The binder covered a surface of beta strands and adjoining loops on a bacterial protein containing the N-terminal domain of the ATP synthase F1 delta/epsilon subunit. Small and aromatic side chains lay across this surface, with charged residues at its margins.

Target sequence: MNTYTLQLRDALHSETVERVASFVGQDASGAFAVWAGHARFLTVLSFGLARYRQSEGPWRHVAVPGAVLYLCDGVLHLDTRRYLVDDDYQRISRRLQDELLAEEAQLGAVKQNLRRMEDEFLKRLARISQQGRGL

Starting binder, a helical miniprotein of 69 residues: SKLEKITKEIFDRLLELGDIEEDDLDEIREMARDILEFKQMNSPISDEEIDEIIDRVMKLVKKYLKEKQ

Predicted starting complex, target first:
């Protein structure tokens, strides 16, 4: 049975999982599995759940707000701002909704505020330019 | 149909992820099952439908390998 290494990394934590036999995730194109021995592979995971299993082991669930996922030289890298891992599907599903979804909504609000501030700054620059010309 | 759409989705993703060889068939079957069991967690897919979709995917894979020769 061919296996690979999974490396999980977010802003604060990292962990390495040896002898991973299967990783299943979801990107914009749908669900997929990552297999040992395939060519280099790169994708972006959607907000939600993924899961992996080690040889002879149970599935473990991974929750992400999105992630870069790539396979290179037998190592599957998952890089994200935040990840959660849990054996219990119900518990991690609740954390996905309660923690990660709320964080994404908060980040969305910050992005909207920054866009409004940028727009206001551009309007001020246009007024300054017009005032300088209209002397 | 639902079964055709899921079958095509899985098959197309297999081709995107790398070259498929004849000695990969058992791994491909396992991978298709892993994907379908993952989808089953969040949608009403029966075990019988999973078995049918896997059979359809494996037929497409074998056809692809035969034409590749």
């Amino acid at each position: 049975m061919n296996t690979y290494t999974l490396q999980l990394r977010d802003a604060l934590h990292s962990e390495t999982v040896e002898r991973v036999a299967s990783f299943v995730g979801q990107d914009a194109s749908g669900a997929f599995a990552v297999w040992a021995g395939h060519a280099r592979f790169l994708t972006v995971l959607s907000f939600g759940l993924a899961r992996y299993r080690q040889s002879e082991g149970p599935w473990r669930h991974v929750a992400v707000p999105g992630a870069v996922l790539y396979l290179c030289d037998g190592v599957l890298h998952l890089d994200t701002r935040r990840y959660l891992v849990d054996d219990d599907y119900q518990r991690i599903s609740r954390r996905l909704q309660d923690e990660l979804l709320a964080e994404e909504a908060q980040l969305g609000a910050v992005k909207q505020n920054l866009r409004r501030m940028e727009d206001e700054f551009l309007k001020r620059l246009a007024r300054i330019s017009q005032q300088g010309r209209g002397l | 149909s639902k079964l055709e759409k899921i079958t095509k989705e899985i098959f197309d993703r297999l081709l995107e992820l790398g070259d498929i060889e004849e000695d990969d068939l058992d791994e491909i079957r396992e991978m298709a099952r892993d994907i379908l069991e993952f989808k089953q967690m969040n949608s009403p897919i029966s075990d019988e439908e999973i078995d049918e979709i896997i059979d359809r995917v494996m037929k497409l894979v074998k056809k692809y390998l035969k034409e590749k020769q």

All structures and binding outcomes described here came from computation, and none was measured. The binder's first helix lay against target Phe32 and Phe41, while its second ran from target Trp35 across the strands to Tyr89. Each variant was built on the current lead, the best design up to that point, and compared with it.

## Methionine 31 to lysine

Computationally, the binder carrying methionine 31 to lysine bound favorably compared with the starting design. In the second helix, methionine had rested against target Ala33 and Trp35. Lysine kept those contacts, reached target Ser22 and hydrogen-bonded to the backbone of target Ala21, while binder Leu14 gained contact with Trp35. A long hydrocarbon chain with a hydrogen-bond donor at its tip probably suited the site well enough to offset the positive charge of nearby target Arg53. This variant became the current lead.

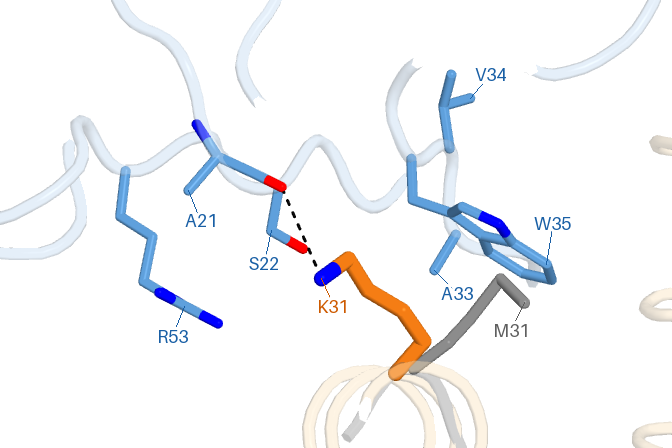
Binder methionine 31 (old side chain, gray) to lysine (new, orange), with target residues in blue, including Ala21, Ser22, Trp35 and Arg53. Dashes in these pictures mark polar contacts in a single prediction; only those that persist from model to model count as bonds in the text.

## Leucine 17 to glutamine

Taken on its own, leucine 17 to glutamine appeared to favor predicted binding. Leucine, in the first helix, had packed against target Phe32 and Phe41. Glutamine kept Phe41, hydrogen-bonded to the backbone of target Ala33 and Trp35, and made a main-chain bond with target Ala39. Binder Ile20 and Asp24 also settled against Trp35, and the backbone of binder Leu14 bonded to it. An amide can both donate and accept hydrogen bonds, which likely suited this exposed backbone. The substitution joined Lys31 in the current lead.

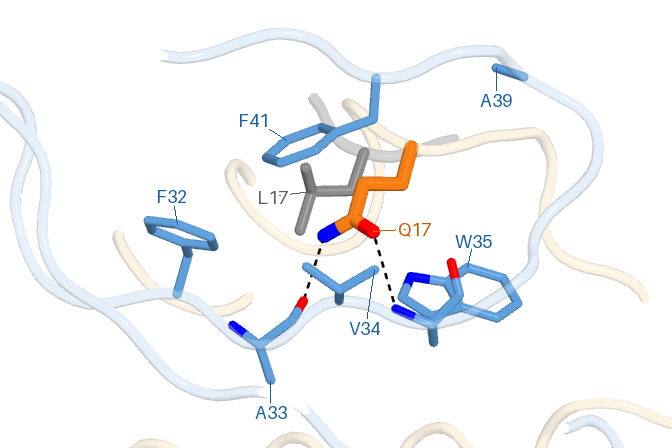
Leucine 17 to glutamine, with target Phe32, Ala33, Trp35, Ala39 and Phe41.

## Aspartate 19 to lysine and lysine 39 to tyrosine

The variant with aspartate 19 to lysine and lysine 39 to tyrosine was dropped, with much weaker predicted binding. Binder loop residue 19 had only grazed target Trp35 and now made no lasting contact. Tyr39, in the second helix, stayed against target Ala31 and added a bond to its backbone. Elsewhere, binder Leu14 lost its bond to Trp35, Ile20 lost its packing there, and Glu27 lost a bond to target Asn2. Those losses may have outweighed the gain, but neither substitution could be singled out.

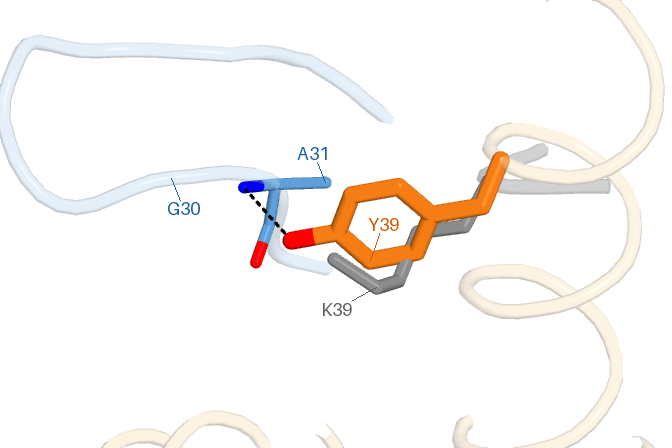
Lysine 39 to tyrosine, with target Gly30 and Ala31.

## Isoleucine 28 to leucine

Taken alone, the isoleucine 28 to leucine variant was predicted to bind about as tightly as the current lead. Both side chains packed against target Trp35 from the second helix, so the position seemed to accept either hydrophobic shape. Isoleucine was retained.

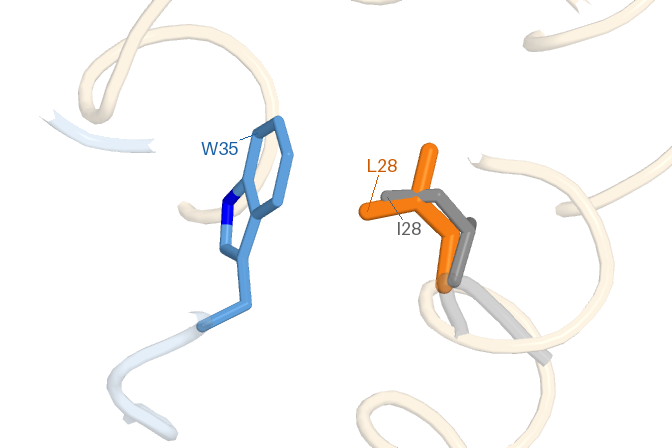
Isoleucine 28 to leucine, with target Trp35.

## Glutamate 27 to arginine

In terms of modelled binding, glutamate 27 to arginine made the binder far inferior to the current lead. From the second helix, glutamate had hydrogen-bonded to target Asn2 and touched target Trp35. Arginine kept only the Trp35 contact. Binder Leu14 and Gln17 lost their bonds to Trp35, although Glu30 and Asp34 gained contacts with it. Replacing a short acid with a long base probably disturbed the arrangement around the tryptophan, and glutamate stayed.

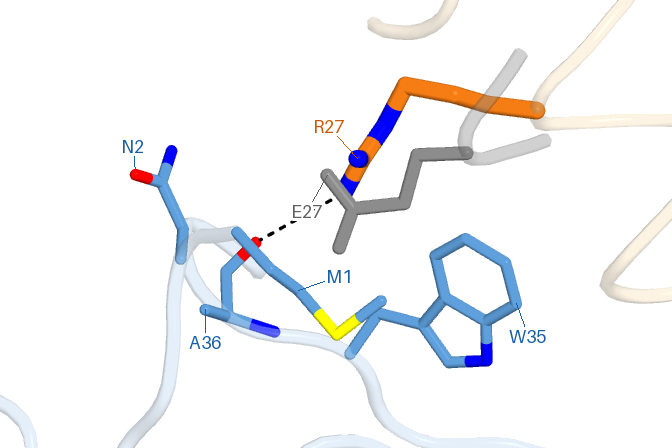
Glutamate 27 to arginine, with target Met1, Asn2, Trp35 and Ala36.

## Valine 61 to isoleucine

Under valine 61 to isoleucine, predicted affinity for the target held about steady. The position lay in the binder's third helix, where neither residue made a lasting contact with the target. This conservative change away from the interface was not carried forward.

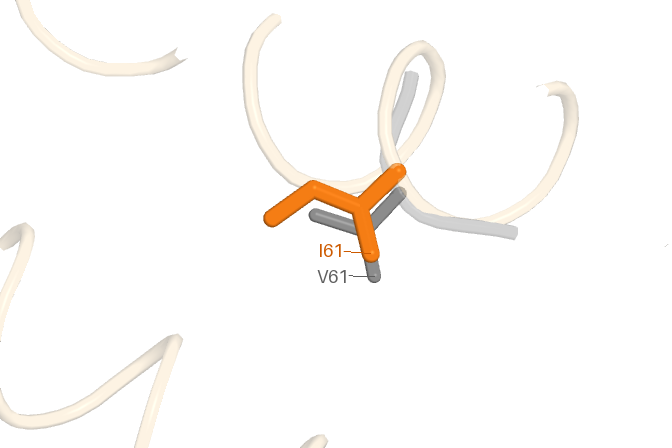
Valine 61 to isoleucine, with no target residue near enough to be drawn.

## Glutamate 9 to serine and glutamate 27 to tryptophan

Computationally, the binder carrying glutamate 9 to serine and glutamate 27 to tryptophan bound unfavorably compared with the current lead. Position 9, in the first helix, only brushed the target loop around Ser29 before and after. Binder Trp27 lay against target Asn2 and Trp35 but lacked glutamate's hydrogen bond to Asn2. The Leu14 bond and Ile20 packing from the binder to Trp35 also disappeared. As with arginine, losing the carboxylate may have mattered, though its effect was not isolated here. Neither substitution was kept.

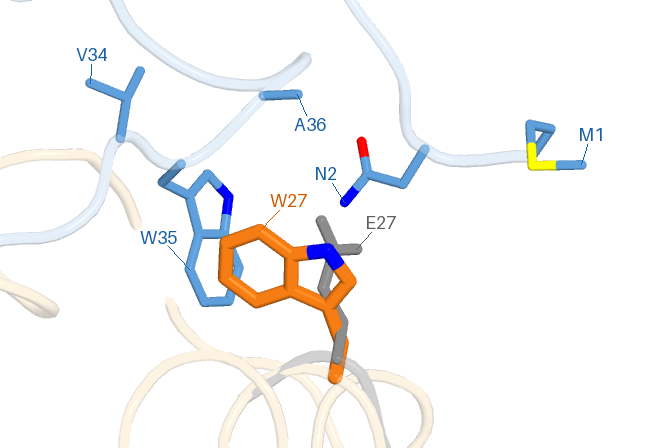
Glutamate 27 to tryptophan, with target Asn2, Val34, Trp35 and Ala36.

## Glutamine 17 to leucine and lysine 31 to valine

Taken together, glutamine 17 to leucine and lysine 31 to valine appeared to disfavor predicted binding strongly. Leucine packed against target Phe32, His38 and Phe41 but made none of glutamine's hydrogen bonds. The short valine touched only target Trp35, giving up the bond to target Ala21. Purely hydrophobic side chains probably left the target's backbone without partners at these sites, consistent with the earlier single substitutions. The current lead was unchanged.

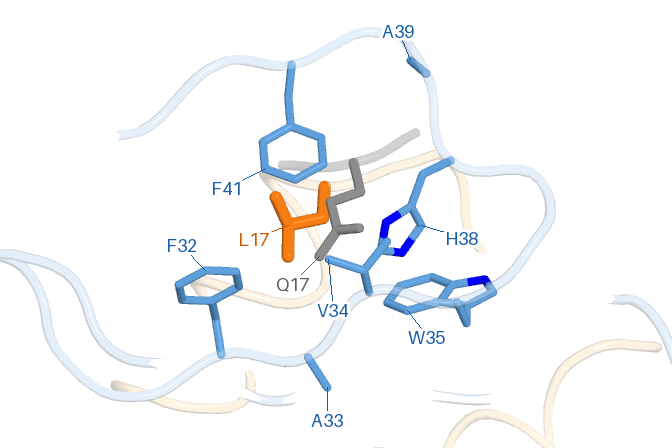
Glutamine 17 to leucine, with target Phe32, Ala33, Trp35, His38 and Phe41.

## Aspartate 24 to glutamate and lysine 31 to arginine

The variant with aspartate 24 to glutamate and lysine 31 to arginine was dropped, with weaker predicted binding. Either acid at position 24, in the second helix, rested against target Trp35. Arginine bonded to target Ser22 in place of the Ala21 backbone and remained near the like charge of target Arg53. Binder Glu30 lost its salt bridge to Arg53, and binder Leu14 its bond to Trp35. Positive charge alone may not have been enough at position 31, although the change at 24 could also have contributed.

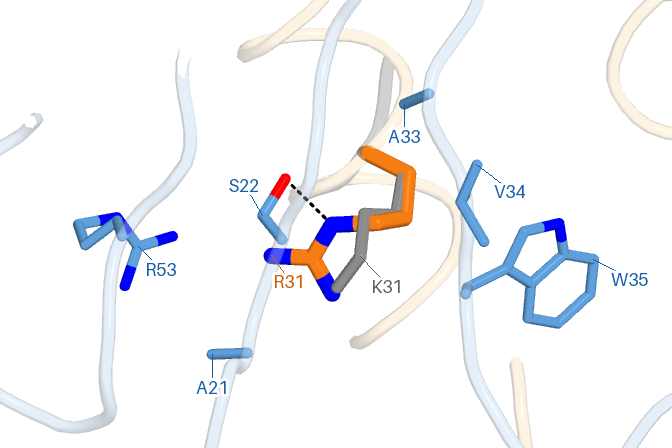
Lysine 31 to arginine, with target Ala21, Ser22, Trp35 and Arg53.

## Glutamine 17 to glutamate

Taken alone, the glutamine 17 to glutamate variant was predicted to bind less tightly than the current lead. Glutamate touched target His38 and Phe41 and bonded to His38 through its own main chain, but the bonds to target Ala33, Trp35 and Ala39 were gone. Binder Leu14 and Ile20 also lost interactions with Trp35. A carboxylate matches an amide in size but cannot donate a hydrogen bond, suggesting that the site needed a donor. Glutamine stayed.

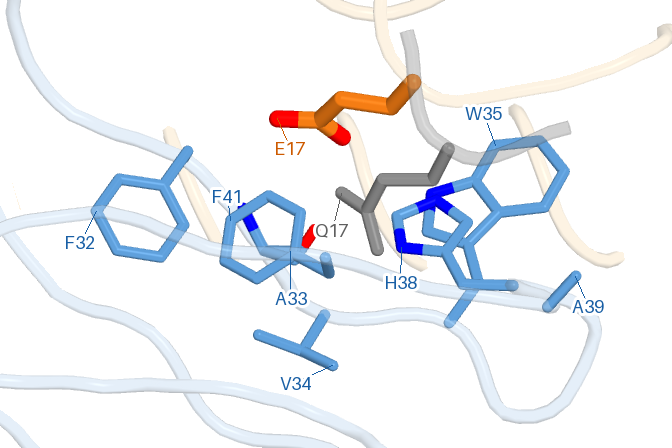
Glutamine 17 to glutamate, with target Ala33, Trp35, His38, Ala39 and Phe41.

## Glutamate 37 to lysine and methionine 41 to glycine

In terms of modelled binding, glutamate 37 to lysine with methionine 41 to glycine made the binder far inferior to the current lead. Both positions lay late in the second helix. Residue 37 made only glancing contact with target Arg51 in either form, while glycine removed methionine's packing against target Tyr89. Farther away, binder Leu14, Gln17 and Asp24 lost interactions with target Trp35. Lost packing, glycine's tendency to loosen helices and a positive charge near Arg51 were all plausible causes. The pair was discarded.

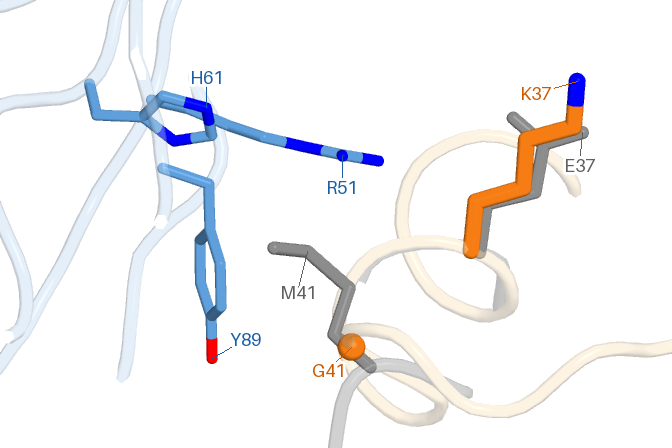
Methionine 41 to glycine and glutamate 37 to lysine, with target Arg51, His61 and Tyr89.

## Glutamate 9 to asparagine and isoleucine 35 to threonine

Under glutamate 9 to asparagine and isoleucine 35 to threonine, predicted affinity for the target went up. Asparagine turned a marginal contact into a hydrogen bond with the backbone of target Ser29. Threonine, in the second helix, kept isoleucine's packing against target Ala31 and Phe32, and its hydroxyl bonded to the backbone of target Ala33. Binder Lys31 also gained contact with target Val34. Both substitutions gave the target's backbone a polar partner, so either or both could have helped. They entered the current lead together.

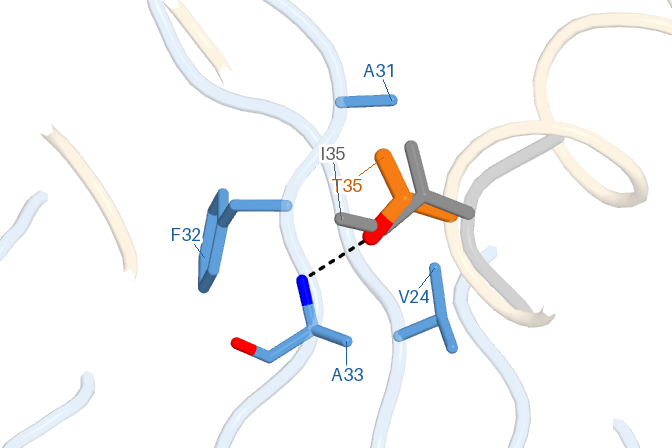
Isoleucine 35 to threonine, with target Val24, Ala31, Phe32 and Ala33.

## Lysine 31 to isoleucine

Computationally, the binder carrying lysine 31 to isoleucine bound unfavorably compared with the current lead. Isoleucine touched only target Trp35, losing the bond to target Ala21 and the packing along Ser22, Ala33 and Val34. Binder Leu14 lost its bond to Trp35, while binder Asn42 gained one to target Tyr89. Lysine's reach and donor group were apparently worth more than relief from the repulsion of target Arg53, and it was retained.

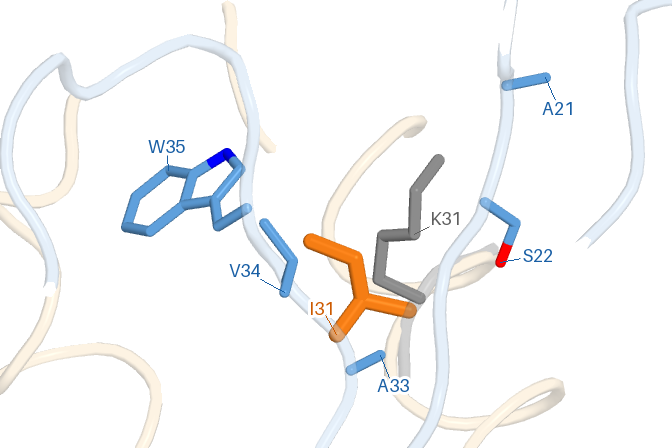
Lysine 31 to isoleucine, with target Ala21, Ser22, Ala33, Val34 and Trp35.

## Lysine 31 to tyrosine

Taken on its own, lysine 31 to tyrosine appeared to disfavor predicted binding. Tyrosine packed against target Ala33, Val34 and Trp35 and bonded to the Ala33 backbone, but did not engage target Ala21 or Ser22. Binder Leu14 again lost its bond to Trp35, and binder Lys39 left target Ala31. The placement of the hydrogen bond seemed to matter, since only lysine among the residues tried here had bonded to Ala21. It stayed in the current lead.

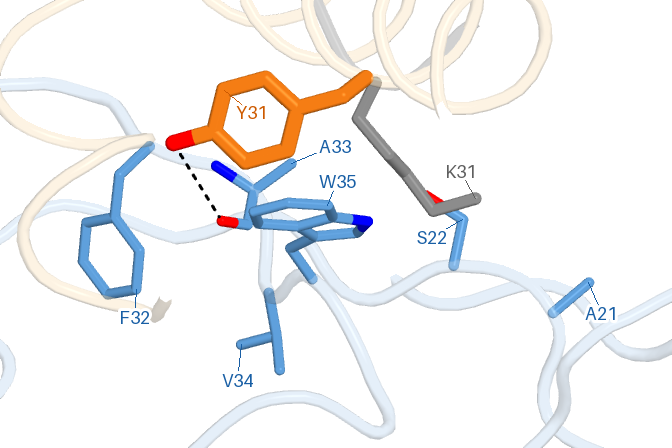
Lysine 31 to tyrosine, with target Ala21, Ser22, Ala33, Val34 and Trp35.

## Phenylalanine 38 to methionine and methionine 41 to phenylalanine

The variant with phenylalanine 38 to methionine and methionine 41 to phenylalanine was dropped, with weaker predicted binding. Binder Phe38 had covered target Val24 to Gln26, Ala31 and Leu49 to Arg51, and methionine failed to reach Gly25, Gln26 or Leu49. The new ring at 41 only skimmed target Arg51 and Tyr89, where methionine had packed. Binder Asp34 and Glu37 gained polar contacts with Arg51, but binder Asn9 lost its bond to target Ser29. Poorer packing at either swapped position could have explained the result.

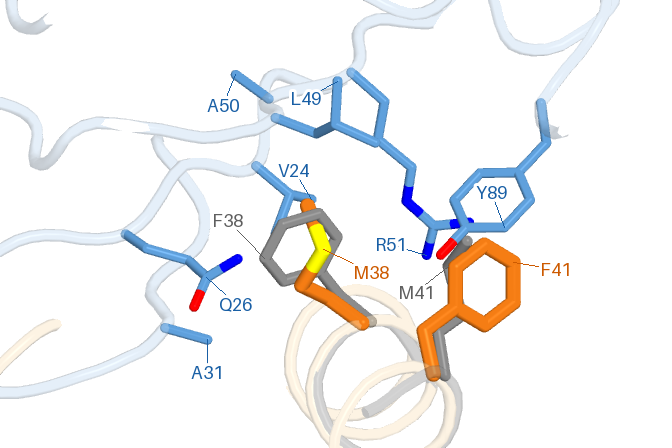
Phenylalanine 38 to methionine and methionine 41 to phenylalanine, with target Val24, Gln26, Leu49, Arg51 and Tyr89.

## Aspartate 19 to proline and aspartate 34 to arginine

The variant combining aspartate 19 to proline and aspartate 34 to arginine was predicted to bind far less tightly than the current lead. Proline stayed at the fringe of the interface. From the second helix, Asp34 had bonded to target Ser22 and formed a salt bridge with target Arg53. Arginine lost these interactions and set a positive charge beside Arg53, and binder Lys31 lost contact with Ser22. The charge reversal was a likely cause, though proline could also have strained the binder's loop. Neither was kept.

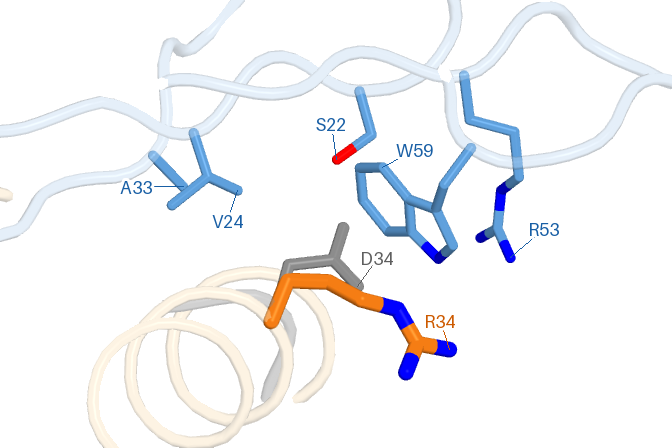
Aspartate 34 to arginine, with target Ser22, Arg53 and Trp59.

## The resulting design

The best design overall carried glutamate 9 to asparagine, leucine 17 to glutamine, methionine 31 to lysine and isoleucine 35 to threonine. It was predicted to bind far better than the starting design, and its interface was modelled with confidence.

Final sequence: SKLEKITKNIFDRLLEQGDIEEDDLDEIREKARDTLEFKQMNSPISDEEIDEIIDRVMKLVKKYLKEKQ

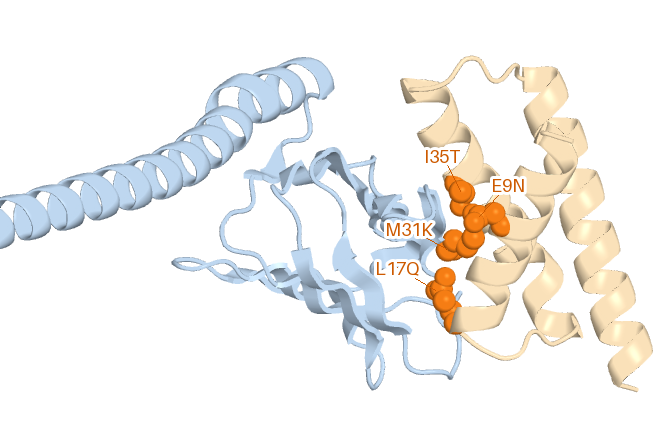
The whole final complex, with the target in pale blue, the binder in pale orange and the side chains that differ from the start as orange spheres.

## What the target wanted from a binder

The predictions favored polar side chains that bonded to the target's exposed backbone, mostly while still packing against it. These were binder Gln17 at target Ala33 and Trp35, binder Lys31 at target Ala21 and, tested only as a pair, binder Asn9 and Thr35 at target Ser29 and Ala33.

Target Trp35 was the hub, surrounded by binder positions 14, 17, 20, 24, 27, 28 and 31, with isoleucine or leucine serving equally at 28. Most variants with weaker predicted binding had lost the binder's Leu14 backbone bond to it. The models also favored glutamate at binder position 27, facing target Asn2. On evidence from paired substitutions, they preferred aspartate at 34 beside target Arg53, an aromatic ring at 38 over the strands and methionine at 41 against target Tyr89. Binder Arg13 and Glu30 formed salt bridges with target Asp27 and Arg53, respectively, but were never varied.

The predictions argued against leucine or glutamate at binder position 17, hydrophobic or aromatic replacements at 31, and arginine at 27. With less certainty, they also argued against arginine at 31 or 34 and glycine at 41.